Mutating an antibody Fv against a MoaD/ThiS family protein

The target was a MoaD/ThiS family protein, or possibly one domain of it: MRVIIQIPSALRGLTGNAHRVEVEAKTVGEALNALLEKFPAIERYIFDEQRRLRSFVNIFINERDIRTLNGLETRLNDSDRILILPAIAGGGDGWRKYI

The starting design was an antibody Fv: VH: QVQLQESGAELVRPGASVKLSCKASGYISEDDYFNWVKQRPGQGLEWIGNILPVFDIINYNQKFKDKATLTVDKSSNTAYIQLSSPTSEDSAVYYCTRINLELSYWGQGTTLTVSA VL: DIQLTQSPALMSASPGEKVTMTCSASSSVYLLYWYQQKPRSSPKPWIYLIDNLASGVPARFSGSGSGTSYSLTISSMEAEDAATYYCQQLESSPGTFGGGTKLELK

In silico complex, binder last:
């Protein structure tokens, strides 16, 4: 599956200022791994030392939070768009309205 | 370069609702939050809440949920904080910020004085 | 809520001394920030993401973290470094500030 990963502005310095990165992957987890193979410096911002997705990093596929789907095992369709969005002081009551 | 211009100082009577503004200029992206911070005279900093304009996501400090209402006008890139039923405890400097993971921009602050 | 406890609340240092202040968190955070504030001025971004200096911050400043303990260090005190320093976490709501450390010139 060919998919587009939209890079948040805070991380674009680590992708050579690319706003979008195209990768081939079958799942969201594979797409992130493909991104990290191209741009290894991103890993510390997305994954903790135990290789778990950091709690403040939200990942959307076509505007749906993957935590409401199958997480990193969520399957991709061709031309899907993945958005990586750090949540600044998130996880409060207001944020839960979009689960 | 992002610049934040906050509204001017306010003197209000107790109970008279007040709305402060913060206009952002320069480049703004999908992951940039407006934040509001309160500092009473001689006191530390308190986080009031934030808003992510792209998704209309609002987070409140529970302490301020019944005091403050945060809104944004996306067309003018202007954030607002409305303070309901002000008391002397609401007299403070209110800072507006724009924040993402690495970058933080602070407005000059708006002084609110609630008279007796 | 993640609590941030800064210590000491007040300290002084002579020019040339090494200064270390701490911010203790109730749980481990990555989104940890430091600000410098002088009287009658807004806080200025100083350190972001534990150990990265904000633009224009002198190289004598550094940040570090281990477990739930985070530190701001000045390798050699200068008179202009006298200020109040705040830490803040932005990992979860509410975006908690520490109580501040006031650093005075001795």

Residues are numbered sequentially along each chain, not by an antibody scheme. All structures and binding outcomes here were computed predictions, never measured in an assay.

The Fv began with heavy-chain CDR-H1 against the target's Pro8, Ser9, Ala10 and Arg12. CDR-H2 lay on target strand residues Leu83 and Leu85 and reached Trp95, while CDR-H3 touched Ser9, Ala10, Phe56 and Pro86. The light chain met the target around Tyr45 and Phe56, and both chains held the target loop from Ala87 to Gly90. This design was the current lead at the outset.

The first round made heavy-chain Asp31Ser/Tyr33Ser in CDR-H1. Asp31 had hydrogen-bonded to target Ser9 and the backbone of Ser9 and Ala10, and Tyr33 had rested on Ala87 and Ile88. The result was a large predicted loss. Both serines only grazed the target, probably for lack of reach, though their separate costs could not be told apart.

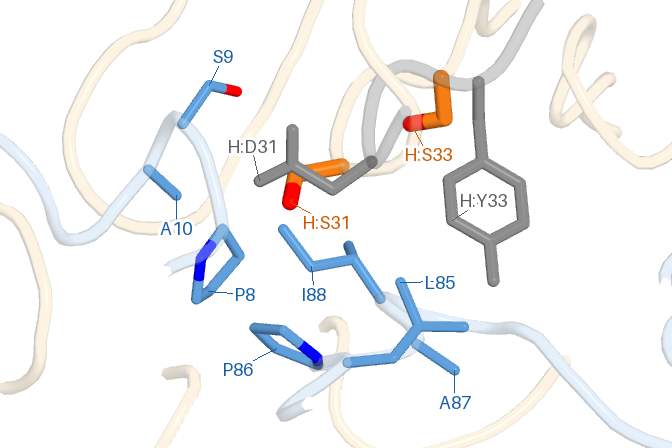
Heavy-chain Asp31Ser/Tyr33Ser near target Ser9, Ala10 and Ile88, with old side chains gray, new ones orange and target residues blue. Here and below, any dashes link polar atoms that lie close in one sampled model; the discussion ignores those that don't recur across predictions.

Light-chain Glu91Pro replaced a CDR-L3 residue that lay against target Phe56. Predicted affinity fell sharply, and no reliable pose emerged. Proline restricts the backbone and may have distorted a loop whose neighboring residues bonded to the target's main chain.

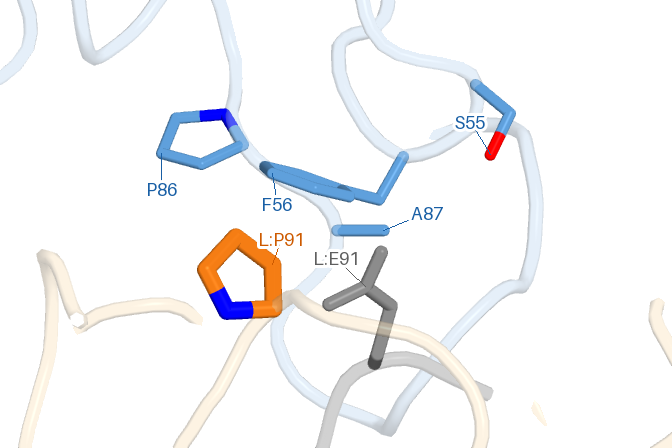
Light-chain Glu91Pro beside target Phe56 and Ala87.

Heavy-chain Tyr33Met/Asn100Ser changed the ring on target Ala87 and Ile88, along with a CDR-H3 residue that bonded to Ser9 and touched Ala10. The pair ranked far worse and could not be placed with confidence. Losing the ring, shortening the polar side chain, or both could have been responsible.

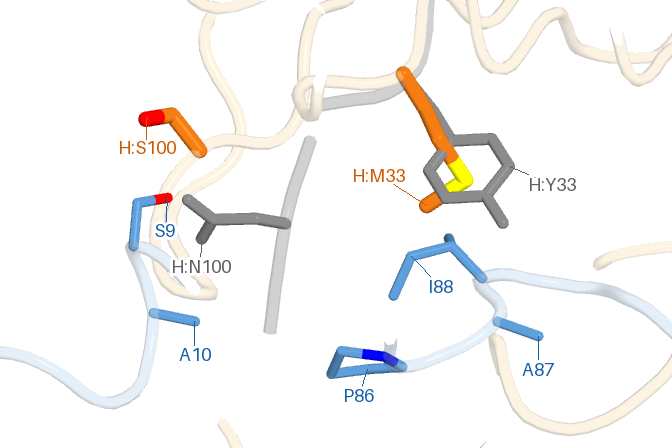
Heavy-chain Tyr33Met/Asn100Ser, laid onto the earlier pose, near target Ser9, Ala10 and Ile88.

Heavy-chain Ile58Val trimmed a CDR-H2 residue that only brushed target Gly94. The ranking was essentially unchanged, and the lead stayed. Valine was just as peripheral, and new contacts elsewhere, including a salt bridge from heavy-chain Asp31 to target Arg12, brought no net benefit.

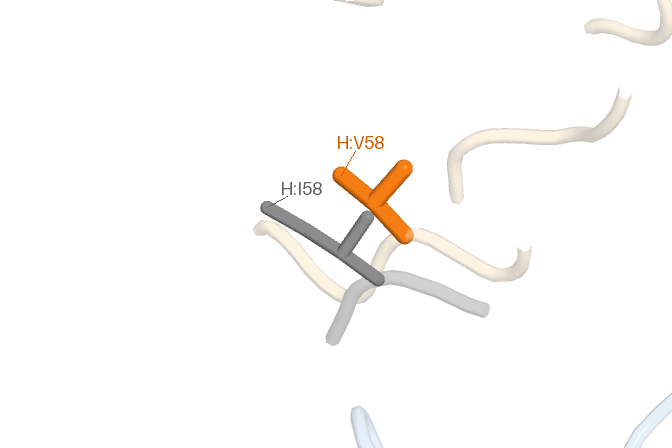
Heavy-chain Ile58Val, with no target residue close enough to draw.

Light-chain Leu31Gln altered a CDR-L1 residue that sat on target Phe56. This gave a predicted gain and became the current lead. Glutamine kept the Phe56 contact and added a hydrogen bond to the backbone of Ala87, while heavy-chain Tyr33 gained one to the backbone of Ile88. Heavy-chain Leu101 lost touch with Ala10. Glutamine probably suited the site because its stem could cover a ring while its amide reached exposed main chain.

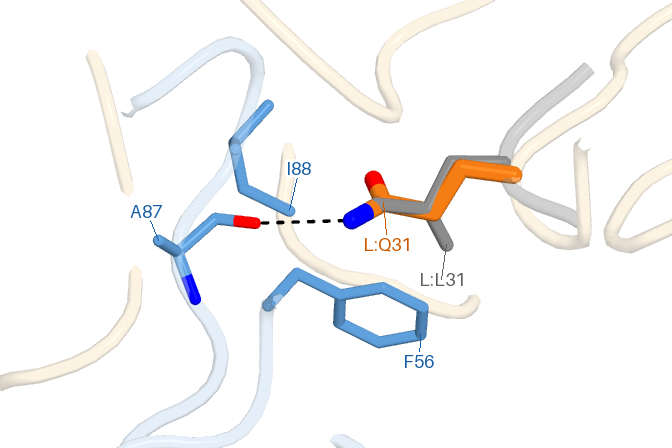
Light-chain Leu31Gln among target Phe56, Ala87 and Ile88.

Next door, light-chain Tyr30Phe removed the hydroxyl from a ring lying on target Arg54 and Phe56. Predicted affinity held level, and the mutation was not kept. Phenylalanine retained those contacts and also met Arg44 and Tyr45, suggesting that the hydroxyl was dispensable.

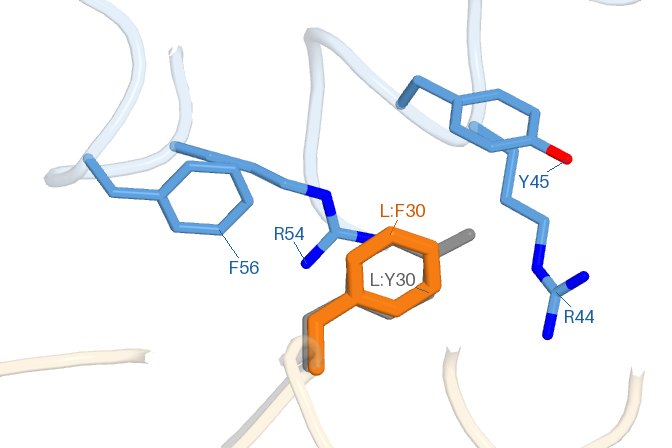
Light-chain Tyr30Phe with target Arg44, Tyr45, Arg54 and Phe56.

Heavy-chain Phe55Ser/Ile57Leu followed in CDR-H2. Phe55 had covered target Leu83, Leu85 and Tyr98, and Ile57 had leaned on Gly94 and Trp95. The variant ranked much worse. Serine found no lasting contact, and leucine merely skimmed target Asn58, away from the original patch. Stripping a ring from a hydrophobic surface was a plausible cause, but neither mutation was tested alone.

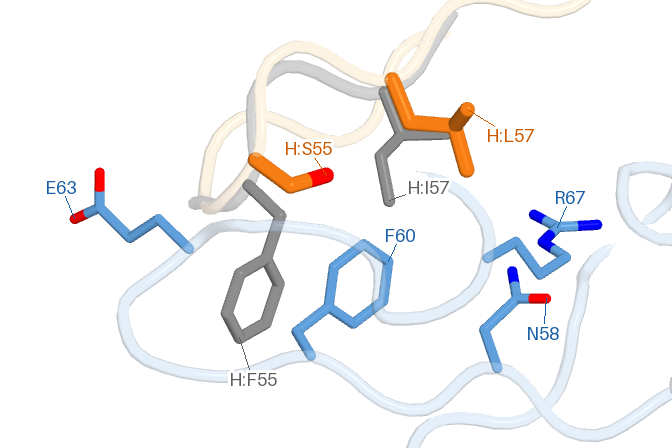
Heavy-chain Phe55Ser/Ile57Leu, with the old binder laid onto the new pose, near target Asn58, Phe60 and Arg67.

Light-chain Leu49Tyr enlarged the CDR-L2 residue that pressed against target Tyr45. A steep predicted loss followed, with no dependable pose. The site may have needed a compact hydrophobic side chain and had no room for a ring.

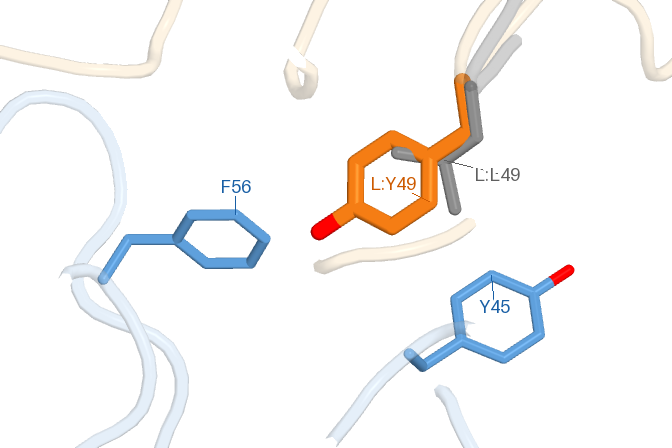
Light-chain Leu49Tyr near target Tyr45 and Phe56.

Light-chain Leu90Ser changed a CDR-L3 residue whose side chain met target Ile88 and whose backbone bonded to that of Ala89. Predicted affinity dropped heavily, and the complex had no trustworthy arrangement. Serine could in principle make the same backbone bond, so the missing hydrophobic bulk was the likelier explanation.

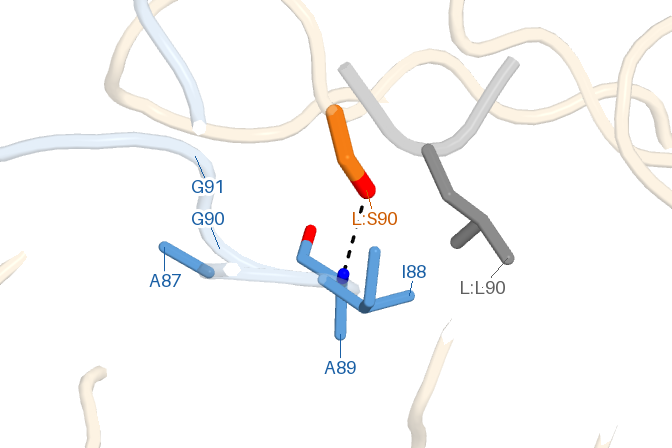
Light-chain Leu90Ser along target Ala87 to Gly91.

Heavy-chain Tyr33Ile came next. In the current lead, this tyrosine lay on target Ala87 and Ile88 and bonded to the Ile88 backbone. The mutant ranked far worse. Isoleucine still touched Ile88 but lost Ala87 and the hydrogen bond, and new CDR-H3 contacts with target Tyr45 did not compensate. Together with the serine and methionine variants, this suggested that the site needed tyrosine's broad ring, its hydroxyl, or both.

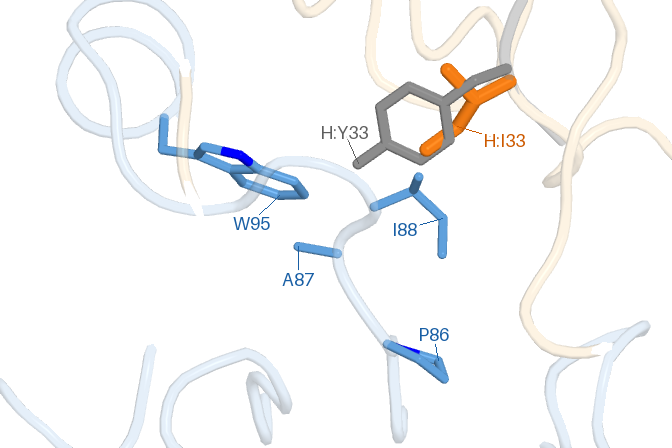
Heavy-chain Tyr33Ile near target Ala87, Ile88 and Trp95.

Heavy-chain Tyr27Trp enlarged a CDR-H1 residue in glancing contact with target Arg12. There was neither a clear predicted gain nor a loss, so the lead stood. Tryptophan made no stable contact, as might be expected at the edge of the interface.

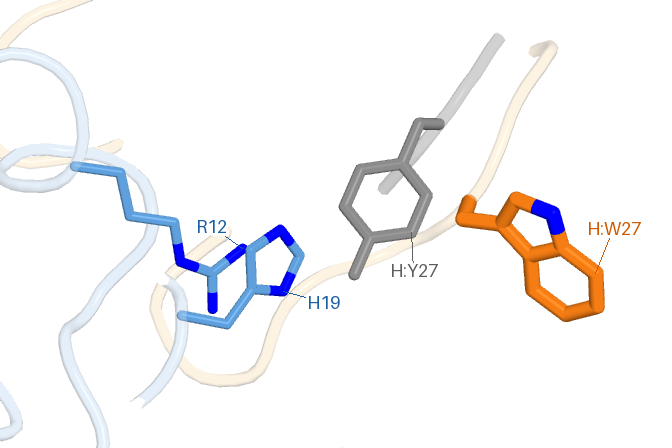
Heavy-chain Tyr27Trp near target Arg12 and His19.

Heavy-chain Ile58Asn was paired with light-chain Leu49Arg. Ile58 had no persistent target contact in the current lead, whereas Leu49 sat on Tyr45. Predicted affinity fell a long way. The pose shifted, heavy-chain Asp31 lost its bonds to target Ser9 and Ala10, and the new arginine lay against the like charge of target Arg67. The new asparagine stayed clear of the target. Replacing Leu49 was the likelier cause, again pointing to a need for a compact nonpolar residue, though the pairing left this unproven.

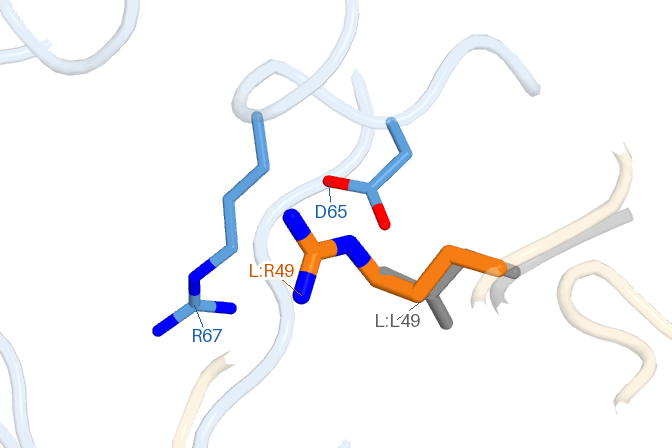
Light-chain Leu49Arg, with the old binder laid onto the new pose, near target Asp65 and Arg67.

Heavy-chain Tyr27Thr/Asp31Leu changed the residue skirting target Arg12 and the one bonded to Ser9 and Ala10. The predicted loss was large. Threonine held no contact, leucine met only Pro8, and heavy-chain Tyr33 lost its bond to target Ile88. Ser9 and Ala10 lie at the start of a helix, where exposed backbone NH groups favor a carboxylate, so removing Asp31 probably mattered more.

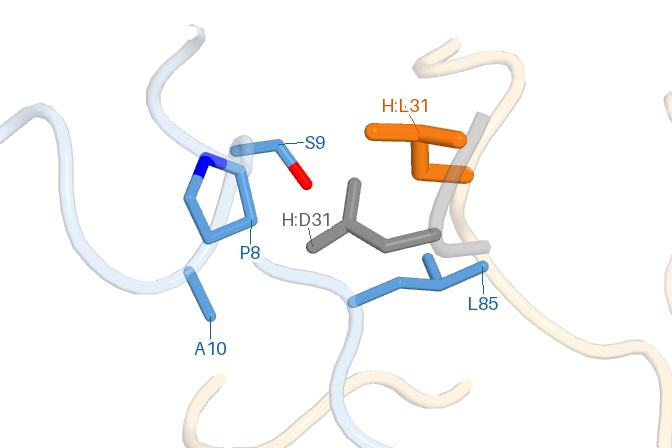
Heavy-chain Asp31Leu beside target Pro8, Ser9 and Ala10.

In heavy-chain Glu30Ile/Asn100Trp, the glutamate had bonded to target Gln6 and touched Leu83, and the asparagine had bonded to Ser9 and touched Ala10. The design ranked far worse, without a credible pose. Lost hydrogen bonds or crowding by tryptophan might explain this, but the two mutations were not separated.

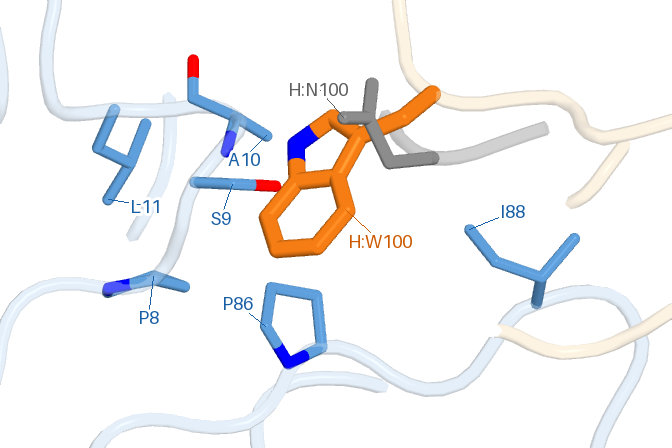
Heavy-chain Asn100Trp, laid onto the earlier pose, near target Ser9, Ala10 and Pro86.

Heavy-chain Asp31Asn/Leu101Phe neutralized the partner of target Ser9 and Ala10 and enlarged a CDR-H3 residue nestled against Phe56, Pro86 and Ile88. Predicted affinity fell markedly. Phenylalanine kept those contacts and added Tyr45, but asparagine hardly reached Ser9, and heavy-chain Tyr33 again lost its backbone bond. As with serine and leucine at position 31, the missing carboxylate was a likely factor, although the larger ring may also have contributed.

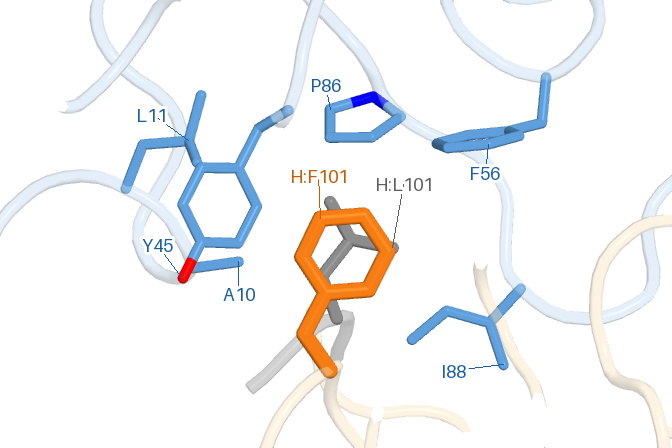
Heavy-chain Leu101Phe among target Tyr45, Phe56, Pro86 and Ile88.

Heavy-chain Glu102Val was combined with light-chain Ser93Ala. Glu102, in CDR-H3, had scarcely met target Ala10, and Ser93, in CDR-L3, had shared a backbone hydrogen bond with Gly90. Predicted affinity rose, and this became the current lead. Valine settled against Ala10, while alanine preserved the backbone bond. A nonpolar partner for Ala10 plausibly helped, but the credit belonged to the pair.

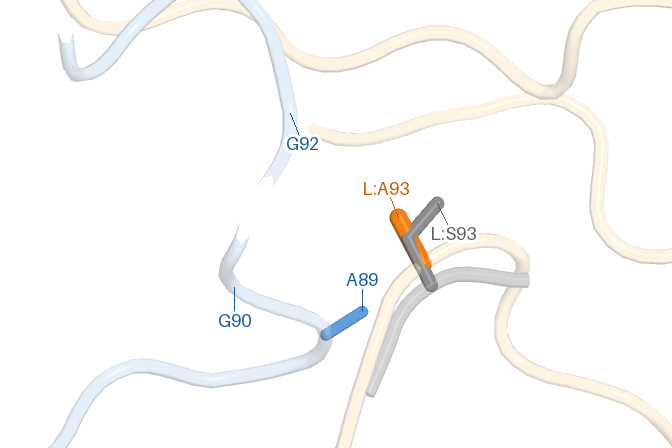
Light-chain Ser93Ala beside target Ala89, Gly90 and Gly92.

That design was the best overall, carrying heavy-chain Glu102Val and light-chain Leu31Gln/Ser93Ala. It ranked far better than the start, with a confidently predicted interface.

Final design: VH: QVQLQESGAELVRPGASVKLSCKASGYISEDDYFNWVKQRPGQGLEWIGNILPVFDIINYNQKFKDKATLTVDKSSNTAYIQLSSPTSEDSAVYYCTRINLVLSYWGQGTTLTVSA VL: DIQLTQSPALMSASPGEKVTMTCSASSSVYQLYWYQQKPRSSPKPWIYLIDNLASGVPARFSGSGSGTSYSLTISSMEAEDAATYYCQQLESAPGTFGGGTKLELK

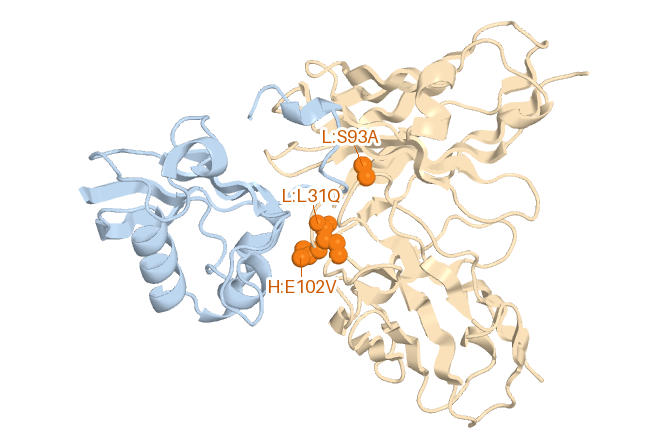
The final complex, with the target pale blue, the binder pale orange and the side chains that differ from the start as orange spheres.

The predictions favored a binder that held the target's Ala87 to Gly90 loop through both packing and backbone hydrogen bonds. The clearest preferences there were tyrosine at heavy-chain 33, hydrophobic leucine at light-chain 90 and glutamine at light-chain 31. Target Tyr45 favored a compact leucine at light-chain 49, while either tyrosine or phenylalanine served at light-chain 30.

On evidence from paired mutations only, the predictions also favored polar heavy-chain Asp31 and Asn100 at target Ser9, hydrophobic heavy-chain Phe55 and Ile57 over the Leu83, Leu85 and Trp95 surface, and heavy-chain Val102 at Ala10 together with light-chain Ala93. Conservative changes at heavy-chain 27 and 58 made little difference. The changes to avoid were shrinking the central packing residues, removing the carboxylate at heavy-chain 31, putting bulk or positive charge at light-chain 49, and placing proline at light-chain 91.